# Mutations in a nanobody against a bacterial GAF domain-containing protein

The target is a GAF domain-containing protein from bacteria.

Target sequence: MATSAFSALMNVSQLLLEKGFEPGNVTSALGQVGAALDVDRVYIFENSTAPDGKLLCSQRYEWTAASASAQQDNPELRDVPYDEVMPSWVEPLSSGRVLKGAPRDFPSPARELLESQDIRSLLVCPIMLCGEWWGFVGFDDCRTERTWPGEESHVLQALSNALAGSLRHARLRNTLNSVQTQLRGIIERCAATTS

Starting nanobody, numbered sequentially along the chain: EVQLVESGGGVVQPGRSLRLSCAASGFPFSLYSLHWVRQAPGKGLEWIGNINRHGETNYNPSLKSLVTISRDDSTNTLYLQMNSLRAEDTAIYYCARQKFMGRPYRGIENLDYWGKGTLVTVSS

Computed backbone of the complex, before any changes:
């Protein structure tokens, strides 16, 4: 398990470094780690802020083992309000800490959310982007109340770091492209004015 | 305790319209998807449609032009508007709550609490 998970993590880190933060690459990365750890789902949620200031999260990516139920098209996992659904998650995840447990270890209504996903145990790690709590990545076991030994927690933390690195690179590239487009537009308008 | 109480049923003439209500209590209504289901005499359950916490609706294709589902989160009330009623619309109408944040199916899967129903009889 440790050697296979470590090999998967190395392959995923290389994949994300070389191919970038694209949906297919991200899903492949989740699947390689998920299969190596024999979990049922691996998923990524992205945080956002509602117009009224509420902190939300939305599932953006999922890999699901063949024997497990996929959740990636579940509209209920869009714009989930932390303060109404899982307020106890905000402080630990925003501080860079891992969460783990069975549904019974969480207060309602987070318990019901986890149960509705057929979760018997989960392990969740924040994705930190230069001090910003961007979202989280998680593992679900839908078959057993897995205890998530420290080595498995380290694999998820390393995956989170690889995802954060790839995500930051994608953001910087998009920003550079946007600036280039804006600059070209300014140059063209200035040329037209002098003509 | 979770409660769902339907009202607005009764005897109505064919061609008329009817609005059913479902008063909910005992849970955070605004966070749940809610469904309408009916059962005609001697028949199985027929799913009518749902409305999720975002206000998005899905309907049974055979009923889509005849029904409208809405919700009022300020009064914890689910509504079913039915138009151009026919004798075949005679049924007990139930409101039901979907499992919290569960995948919404076109059907009765994942419904964890049901009301007792309200009878609608379409008769001249």
């Amino acid at each position: 398990m440790a050697t296979s998970a470590f090999s998967a993590l190395m392959n995923v880190s290389q994949l994300l470094l070389e191919k970038g933060f694209e949906p297919g690459n991200v899903t492949s990365a989740l699947g390689q780690v998920g299969a190596a750890l024999d979990v049922d789902r691996v998923y990524i949620f992205e945080n956002s802020t509602a117009p009224d200031g509420k902190l939300l999260c939305s599932q953006r990516y999922e890999w699901t083992a063949a024997s497990a139920s996929a959740q990636q098209d579940n509209p209920e996992l869009r714009d989930v309000p932390y303060d109404e659904v899982m307020p106890s998650w905000v402080e630990p995840l925003s501080s860079g800490r891992v969460l783990k447990g069975a549904p019974r270890d969480f207060p309602s209504p987070a318990r019901e959310l986890l149960e509705s996903q057929d979760i018997r145990s989960l392990l969740v790690c924040p994705i930190m982007l230069c001090g910003e709590w961007w979202g989280f990545v998680g593992f679900d076991d839908c078959r057993t109340e897995r205890t998530w030994p420290g080595e498995e927690s380290h694999v998820l933390q390393a995956l989170s770091n690889a995802l954060a690195g790839s995500l930051r690179h994608a953001r910087l590239r998009n920003t550079l492209n946007s600036v280039q487009t804006q600059l070209r537009g300014i140059i063209e308008r200035c040329a037209a004015t002098t003509s | 305790e979770v409660q769902l109480v339907e009202s607005g049923g009764g005897v109505v003439q064919p061609g008329r319209s009817l609005r059913l209500s479902c008063a909910a209590s005992g849970f955070p209504f605004s966070l749940y998807s809610l469904h309408w289901v009916r059962q005609a005499p001697g028949k199985g359950l027929e799913w009518i449609g749902n409305i999720n916490r975002h206000g998005e609706t899905n309907y049974n294709p055979s009923l889509k032009s005849l029904v409208t589902i809405s919700r009022d989160d300020s009064t914890n009330t689910l509504y079913l508007q039915m138009n151009s009623l026919r004798a075949e619309d005679t049924a007990i109408y139930y409101c039901a709550r979907q499992k919290f944040m569960g995948r919404p199916y076109r059907g009765i899967e994942n419904l964890d609490y049901w009301g007792k129903g309200t009878l609608v009889t379409v008769s001249s």

All structures and outcomes here come from computational prediction, and none is measured in an experiment.

## E to D at position 56 and F to V at position 100

Mutating E to D at position 56 and F to V at position 100 ranks lower than the starting design, which is the initial reference. In CDR2, D56 keeps the salt bridge that E56 makes with target R78. In CDR3, F100 lies against target V85, P109, E112 and L113 and makes a backbone hydrogen bond to S116, whereas V100 retains only P109. Binder M101 also loses its backbone hydrogen bond to target N74. Valine is probably too small to span this helical patch, although the two mutations are not separated.

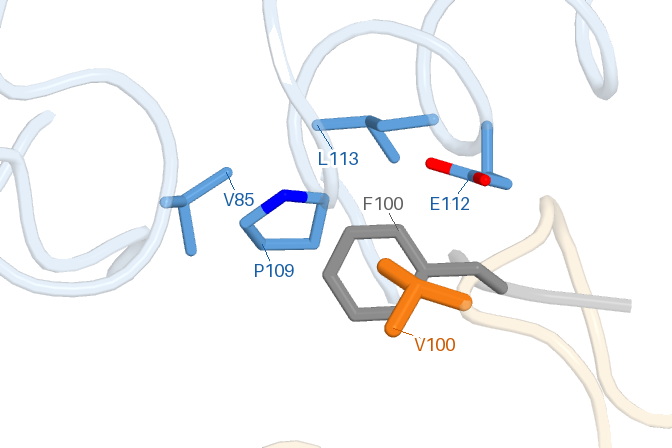
F to V at position 100 near target V85, P109, E112 and L113, with the old side chain gray, the new one orange and target residues blue. Only one of the repeated predictions is pictured each time, with dashes for its possible hydrogen bonds; the discussion ignores those that don't recur across predictions.

## L to N at position 31 and F to A at position 100

Combining L to N at position 31 with F to A at position 100 is predicted to destabilize the complex severely. In the reference, L31 of CDR1 rests against target E84, next to the patch covered by binder F100. The variant cannot be placed reliably, so its contacts are unknown. Removing nonpolar surface at both positions is a plausible cause.

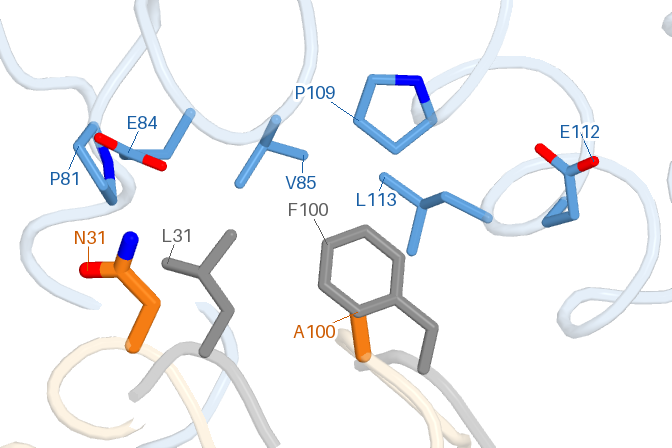
F to A at position 100 and L to N at position 31, with target E84, V85, P109, E112 and L113.

## R to F at position 53 and K to F at position 99

The design with R to F at position 53 and K to F at position 99 ranks far lower. R53 in CDR2 forms a salt bridge with target E76 and hydrogen bonds to the backbone of E76, R78 and D79, while K99 in CDR3 only grazes target S116. No dependable binding geometry emerges for the variant. Phenylalanine offers neither charge nor side-chain hydrogen bonds, which suggests that losing R53 matters more.

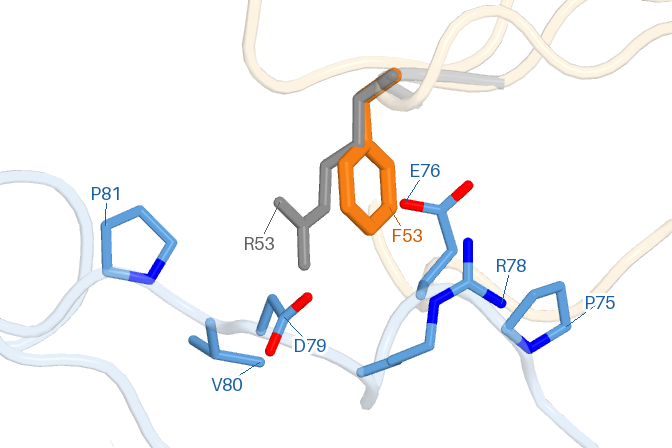
R to F at position 53, overlaid on the reference pose beside target E76, R78 and D79.

## L to H at position 31 and N to K at position 52

Changing L to H at position 31 and N to K at position 52 is expected to hurt greatly. Binder L31 contacts target E84 in the reference, and N52 of CDR2 lightly brushes target P75 and E76. The new residues may fit these sites poorly, but the predicted placement is too uncertain to show which is responsible.

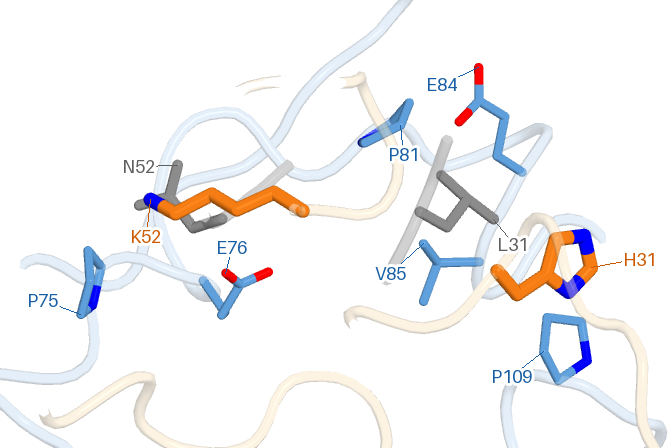
L to H at position 31 and N to K at position 52, with target P75, E76 and E84.

## R to T at position 53 and H to F at position 54

A steep fall in rank follows from R to T at position 53 with H to F at position 54. Like its neighbor R53, binder H54 grips the target backbone, hydrogen bonding to P75 and R78. The variant has no trustworthy pose. Threonine is probably too short to replace arginine, and the phenylalanine ring cannot reproduce the hydrogen bonds of histidine.

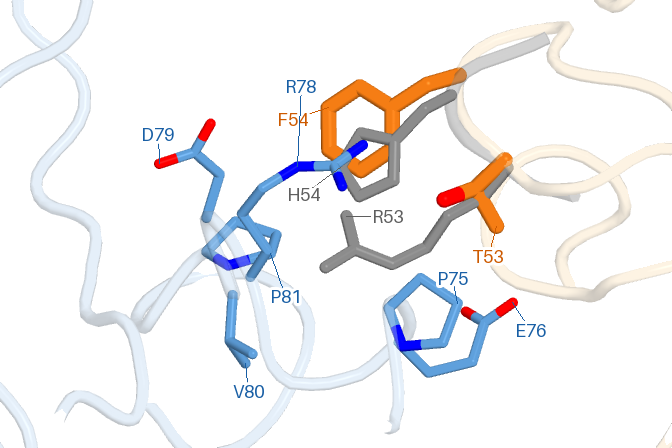
R to T at position 53 and H to F at position 54, overlaid on the reference pose near target P75, E76, R78 and D79.

## Q to H at position 98

Mutating Q to H at position 98 leaves the rank about the same. This CDR3 glutamine has only marginal contact with target E76, and histidine makes no persistent contact, so little appears to be lost. The starting design remains the reference.

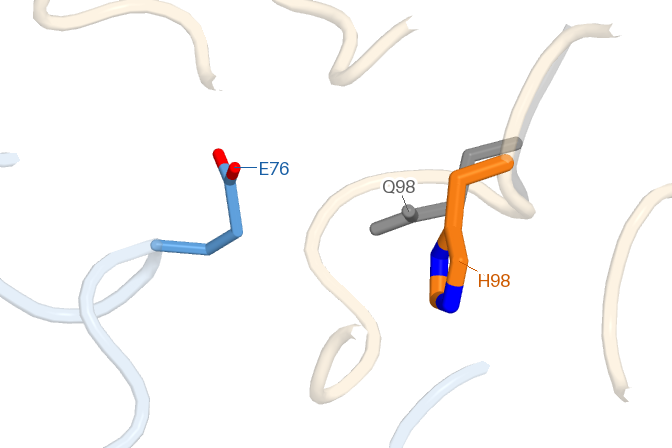
Q to H at position 98, with target E76.

## N to D at position 58 and R to K at position 103

The pairing of N to D at position 58 and R to K at position 103 ranks higher and becomes the reference. Position 58 in CDR2 has no steady contact with either side chain. In CDR3, K103 preserves the arginine's hydrogen bond to the backbone of target A70 and its contact with N74, but not that with Q71. These contacts do not explain the gain, and neither mutation can be credited alone.

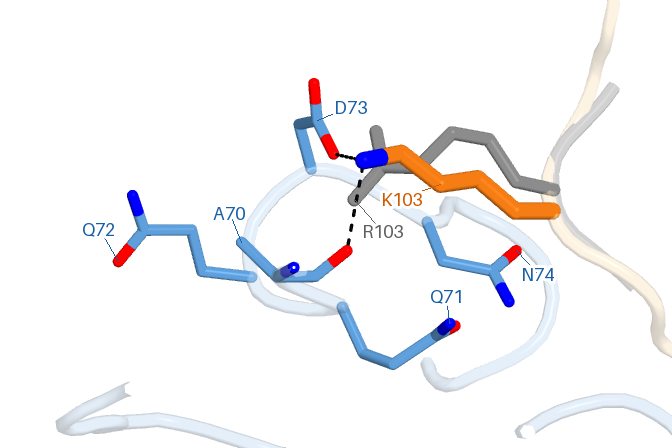
R to K at position 103, with target A70, Q71, Q72, D73 and N74.

## S to H at position 30

Changing S to H at position 30 is predicted to stabilize the complex. S30 in CDR1 has no lasting contact, whereas H30 lies against target E84 and hydrogen bonds to it. The larger imidazole likely brings a donor within reach of this acidic residue. H30 is carried into the new reference.

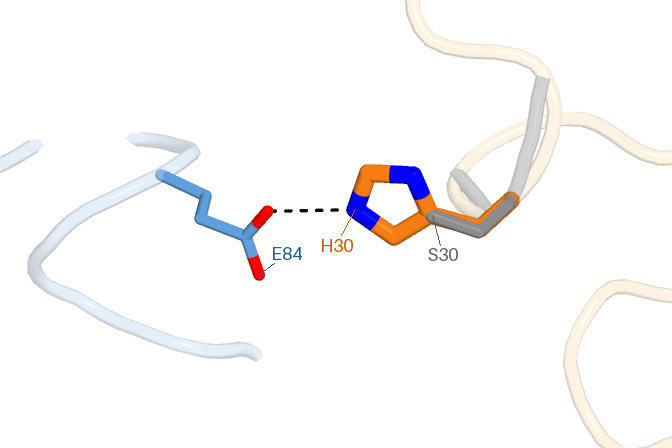
S to H at position 30, with target E84.

## F to H at position 100

The single mutation of F to H at position 100 ranks far lower. Of the phenylalanine's target partners, histidine keeps E112 and loses V85, P109, L113 and S116. Binder L31, S33 and M101 also lose interactions with target E84, E76 and N74, respectively, although binder H54 and M101 gain packing against target P75 and P109. A ring alone seems insufficient: together with the valine and alanine designs, this suggests that the patch needs both bulk and hydrophobicity.

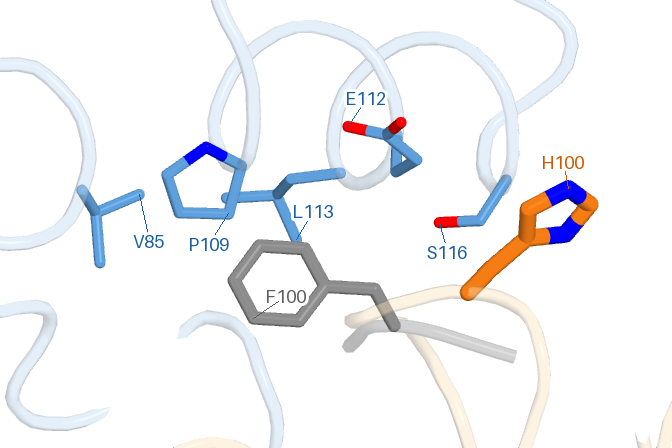
F to H at position 100, with target V85, P109, E112, L113 and S116.

## R to E at position 53, M to V at 101, G to N at 102 and P to F at 104

Together, R to E at position 53, M to V at position 101, G to N at position 102 and P to F at position 104 are expected to hurt badly. In the reference, binder M101 nestles against target E76, V80, V85 and L113, binder G102 skims the surface, and binder P104 meets target P75. The variant's position on the target is unresolved. Replacing the salt-bridge partner of target E76 with another acid probably causes repulsion, though the CDR3 mutations may contribute.

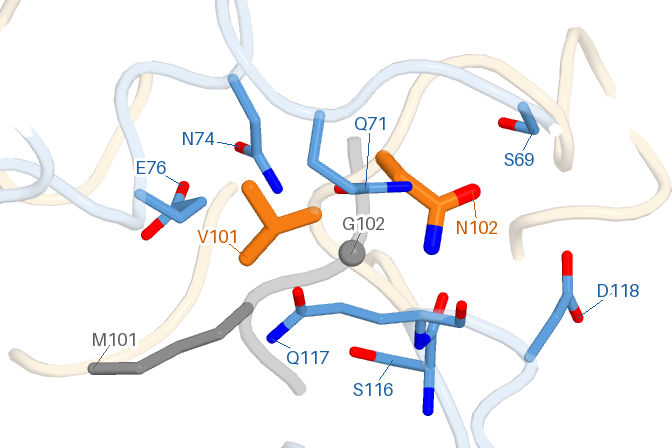
M to V at position 101 and G to N at position 102, overlaid on the reference pose near target N74, E76, S116 and Q117.

## S to A at position 33

Mutating S to A at position 33 is predicted to be roughly neutral, and the reference keeps serine. Alanine removes a CDR1 hydrogen bond to target E76 and leaves only faint contact. That bond appears dispensable, perhaps because binder R53 also engages the glutamate.

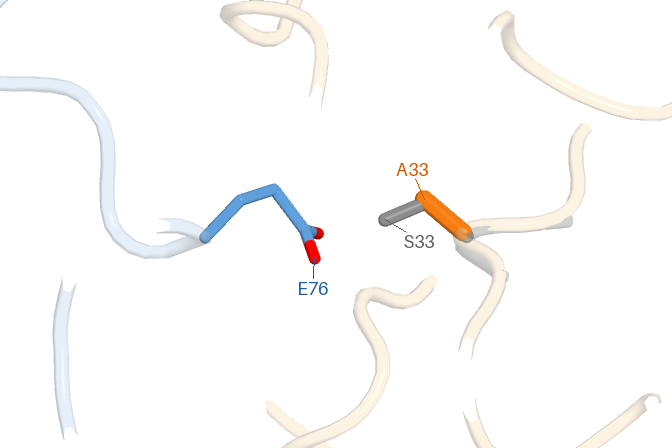
S to A at position 33, with target E76.

## L to M at position 34, N to L at 52, G to K at 102 and I to T at 108

The combination of L to M at position 34, N to L at position 52, G to K at position 102 and I to T at position 108 is expected to help, and all four enter the reference. Binder L52 settles against target P75, a suitable nonpolar partner that asparagine scarcely reaches. Binder K102 lies along target S116 and hydrogen bonds to its backbone, where glycine makes little contact. Positions 34 in CDR1 and 108 in CDR3 have no steady contacts before or after.

Elsewhere, binder H54 gains a hydrogen bond to target R78, and binder Q98 gains one to target E76. Binder H54 and K103 lose their bonds to the backbone of target P75 and A70, respectively, and binder R53 loses packing against target E76 while keeping the salt bridge. The new contacts at 52 and 102 may explain the gain, but no design isolates them.

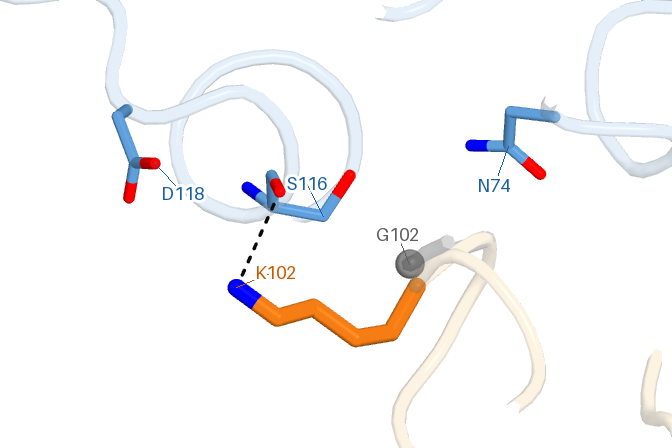
G to K at position 102, with target N74, S116 and D118.

## R to L at position 53

On its own, R to L at position 53 is predicted to destabilize the complex strongly. Leucine touches target E76 but supplies neither the salt bridge nor the hydrogen bonds to the loop backbone. Binder L31, H54 and Q98 also lose interactions with target E84, R78 and E76, respectively. Arginine thus appears to anchor the interface, consistent with the designs carrying phenylalanine, threonine or glutamate here.

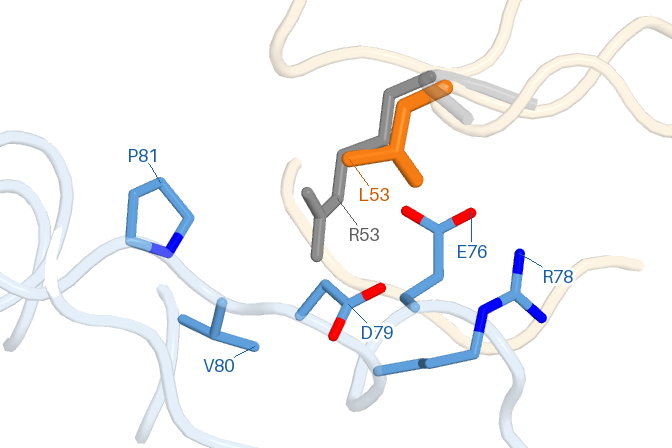
R to L at position 53, with target E76, R78 and D79.

## H to R at position 30, L to N at 52, M to F at 101 and K to R at 103

A design with H to R at position 30, L to N at position 52, M to F at position 101 and K to R at position 103 ranks lower. Binder R30 trades the histidine's hydrogen bond and packing for a salt bridge with target E84. Binder N52 gives up target P75, and binder H54 loses a hydrogen bond to target R78. Binder R103 bonds to the backbone of target Q72 but lacks the salt bridge to D73 that lysine makes in the current reference. Binder F101 adds contacts with target V80, V85 and Q117. The losses seem to outweigh the additions, though no single mutation can be blamed.

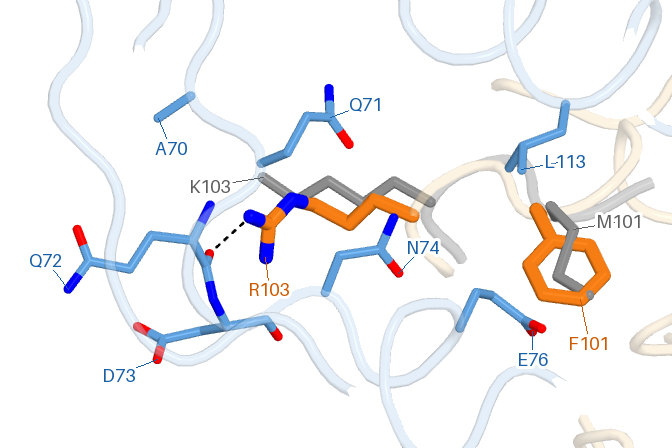
M to F at position 101 and K to R at position 103, with target Q72, D73, N74, E76 and L113.

## Q to N at position 98 and K to R at position 103

With Q to N at position 98 and K to R at position 103, the rank is essentially unchanged and the reference stands. The shorter N98 loses the hydrogen bond to target E76. Binder R103 exchanges the salt bridge with target D73 for hydrogen bonds to the backbone of A70, Q72 and D73. This loop appears to accept either basic side chain.

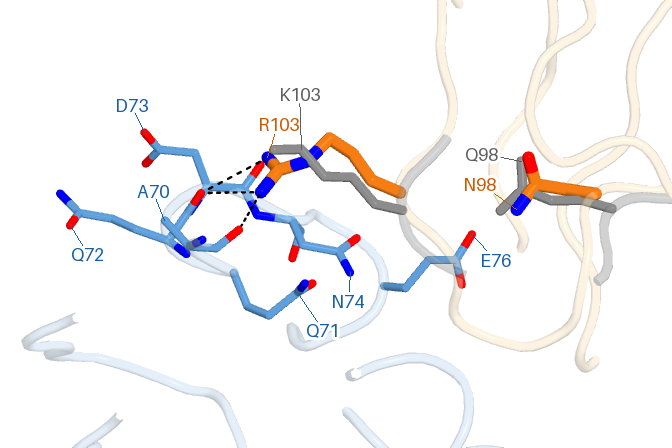
K to R at position 103 and Q to N at position 98, with target A70, Q72, D73, N74 and E76.

## The final design and what the target favors

The best design ranks far higher than the start and has a confidently predicted interface. Its new residues are H30, M34, L52, D58, K102, K103 and T108.

Final sequence: EVQLVESGGGVVQPGRSLRLSCAASGFPFHLYSMHWVRQAPGKGLEWIGNILRHGETDYNPSLKSLVTISRDDSTNTLYLQMNSLRAEDTAIYYCARQKFMKKPYRGTENLDYWGKGTLVTVSS

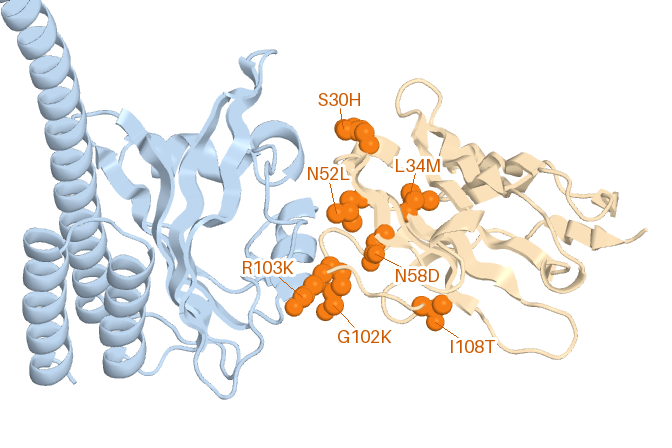
The whole final complex, with the target pale blue, the binder pale orange and side chains that differ from the start as orange spheres.

The predictions favor two anchors on the binder. Arginine at 53 provides charge and hydrogen-bond donors for the target loop from E76 to D79, and phenylalanine at 100 provides a large nonpolar ring for target V85, P109, E112 and L113. Histidine at 30 adds a predicted benefit at target E84. With support only from combined mutations, the predictions also favor leucine at 52 against target P75 and lysine at 102 beside target S116. Binder positions 33, 98 and 103 appear more tolerant.

The changes to avoid, according to the predictions, are neutral or acidic residues at 53 and smaller or more polar residues at 100.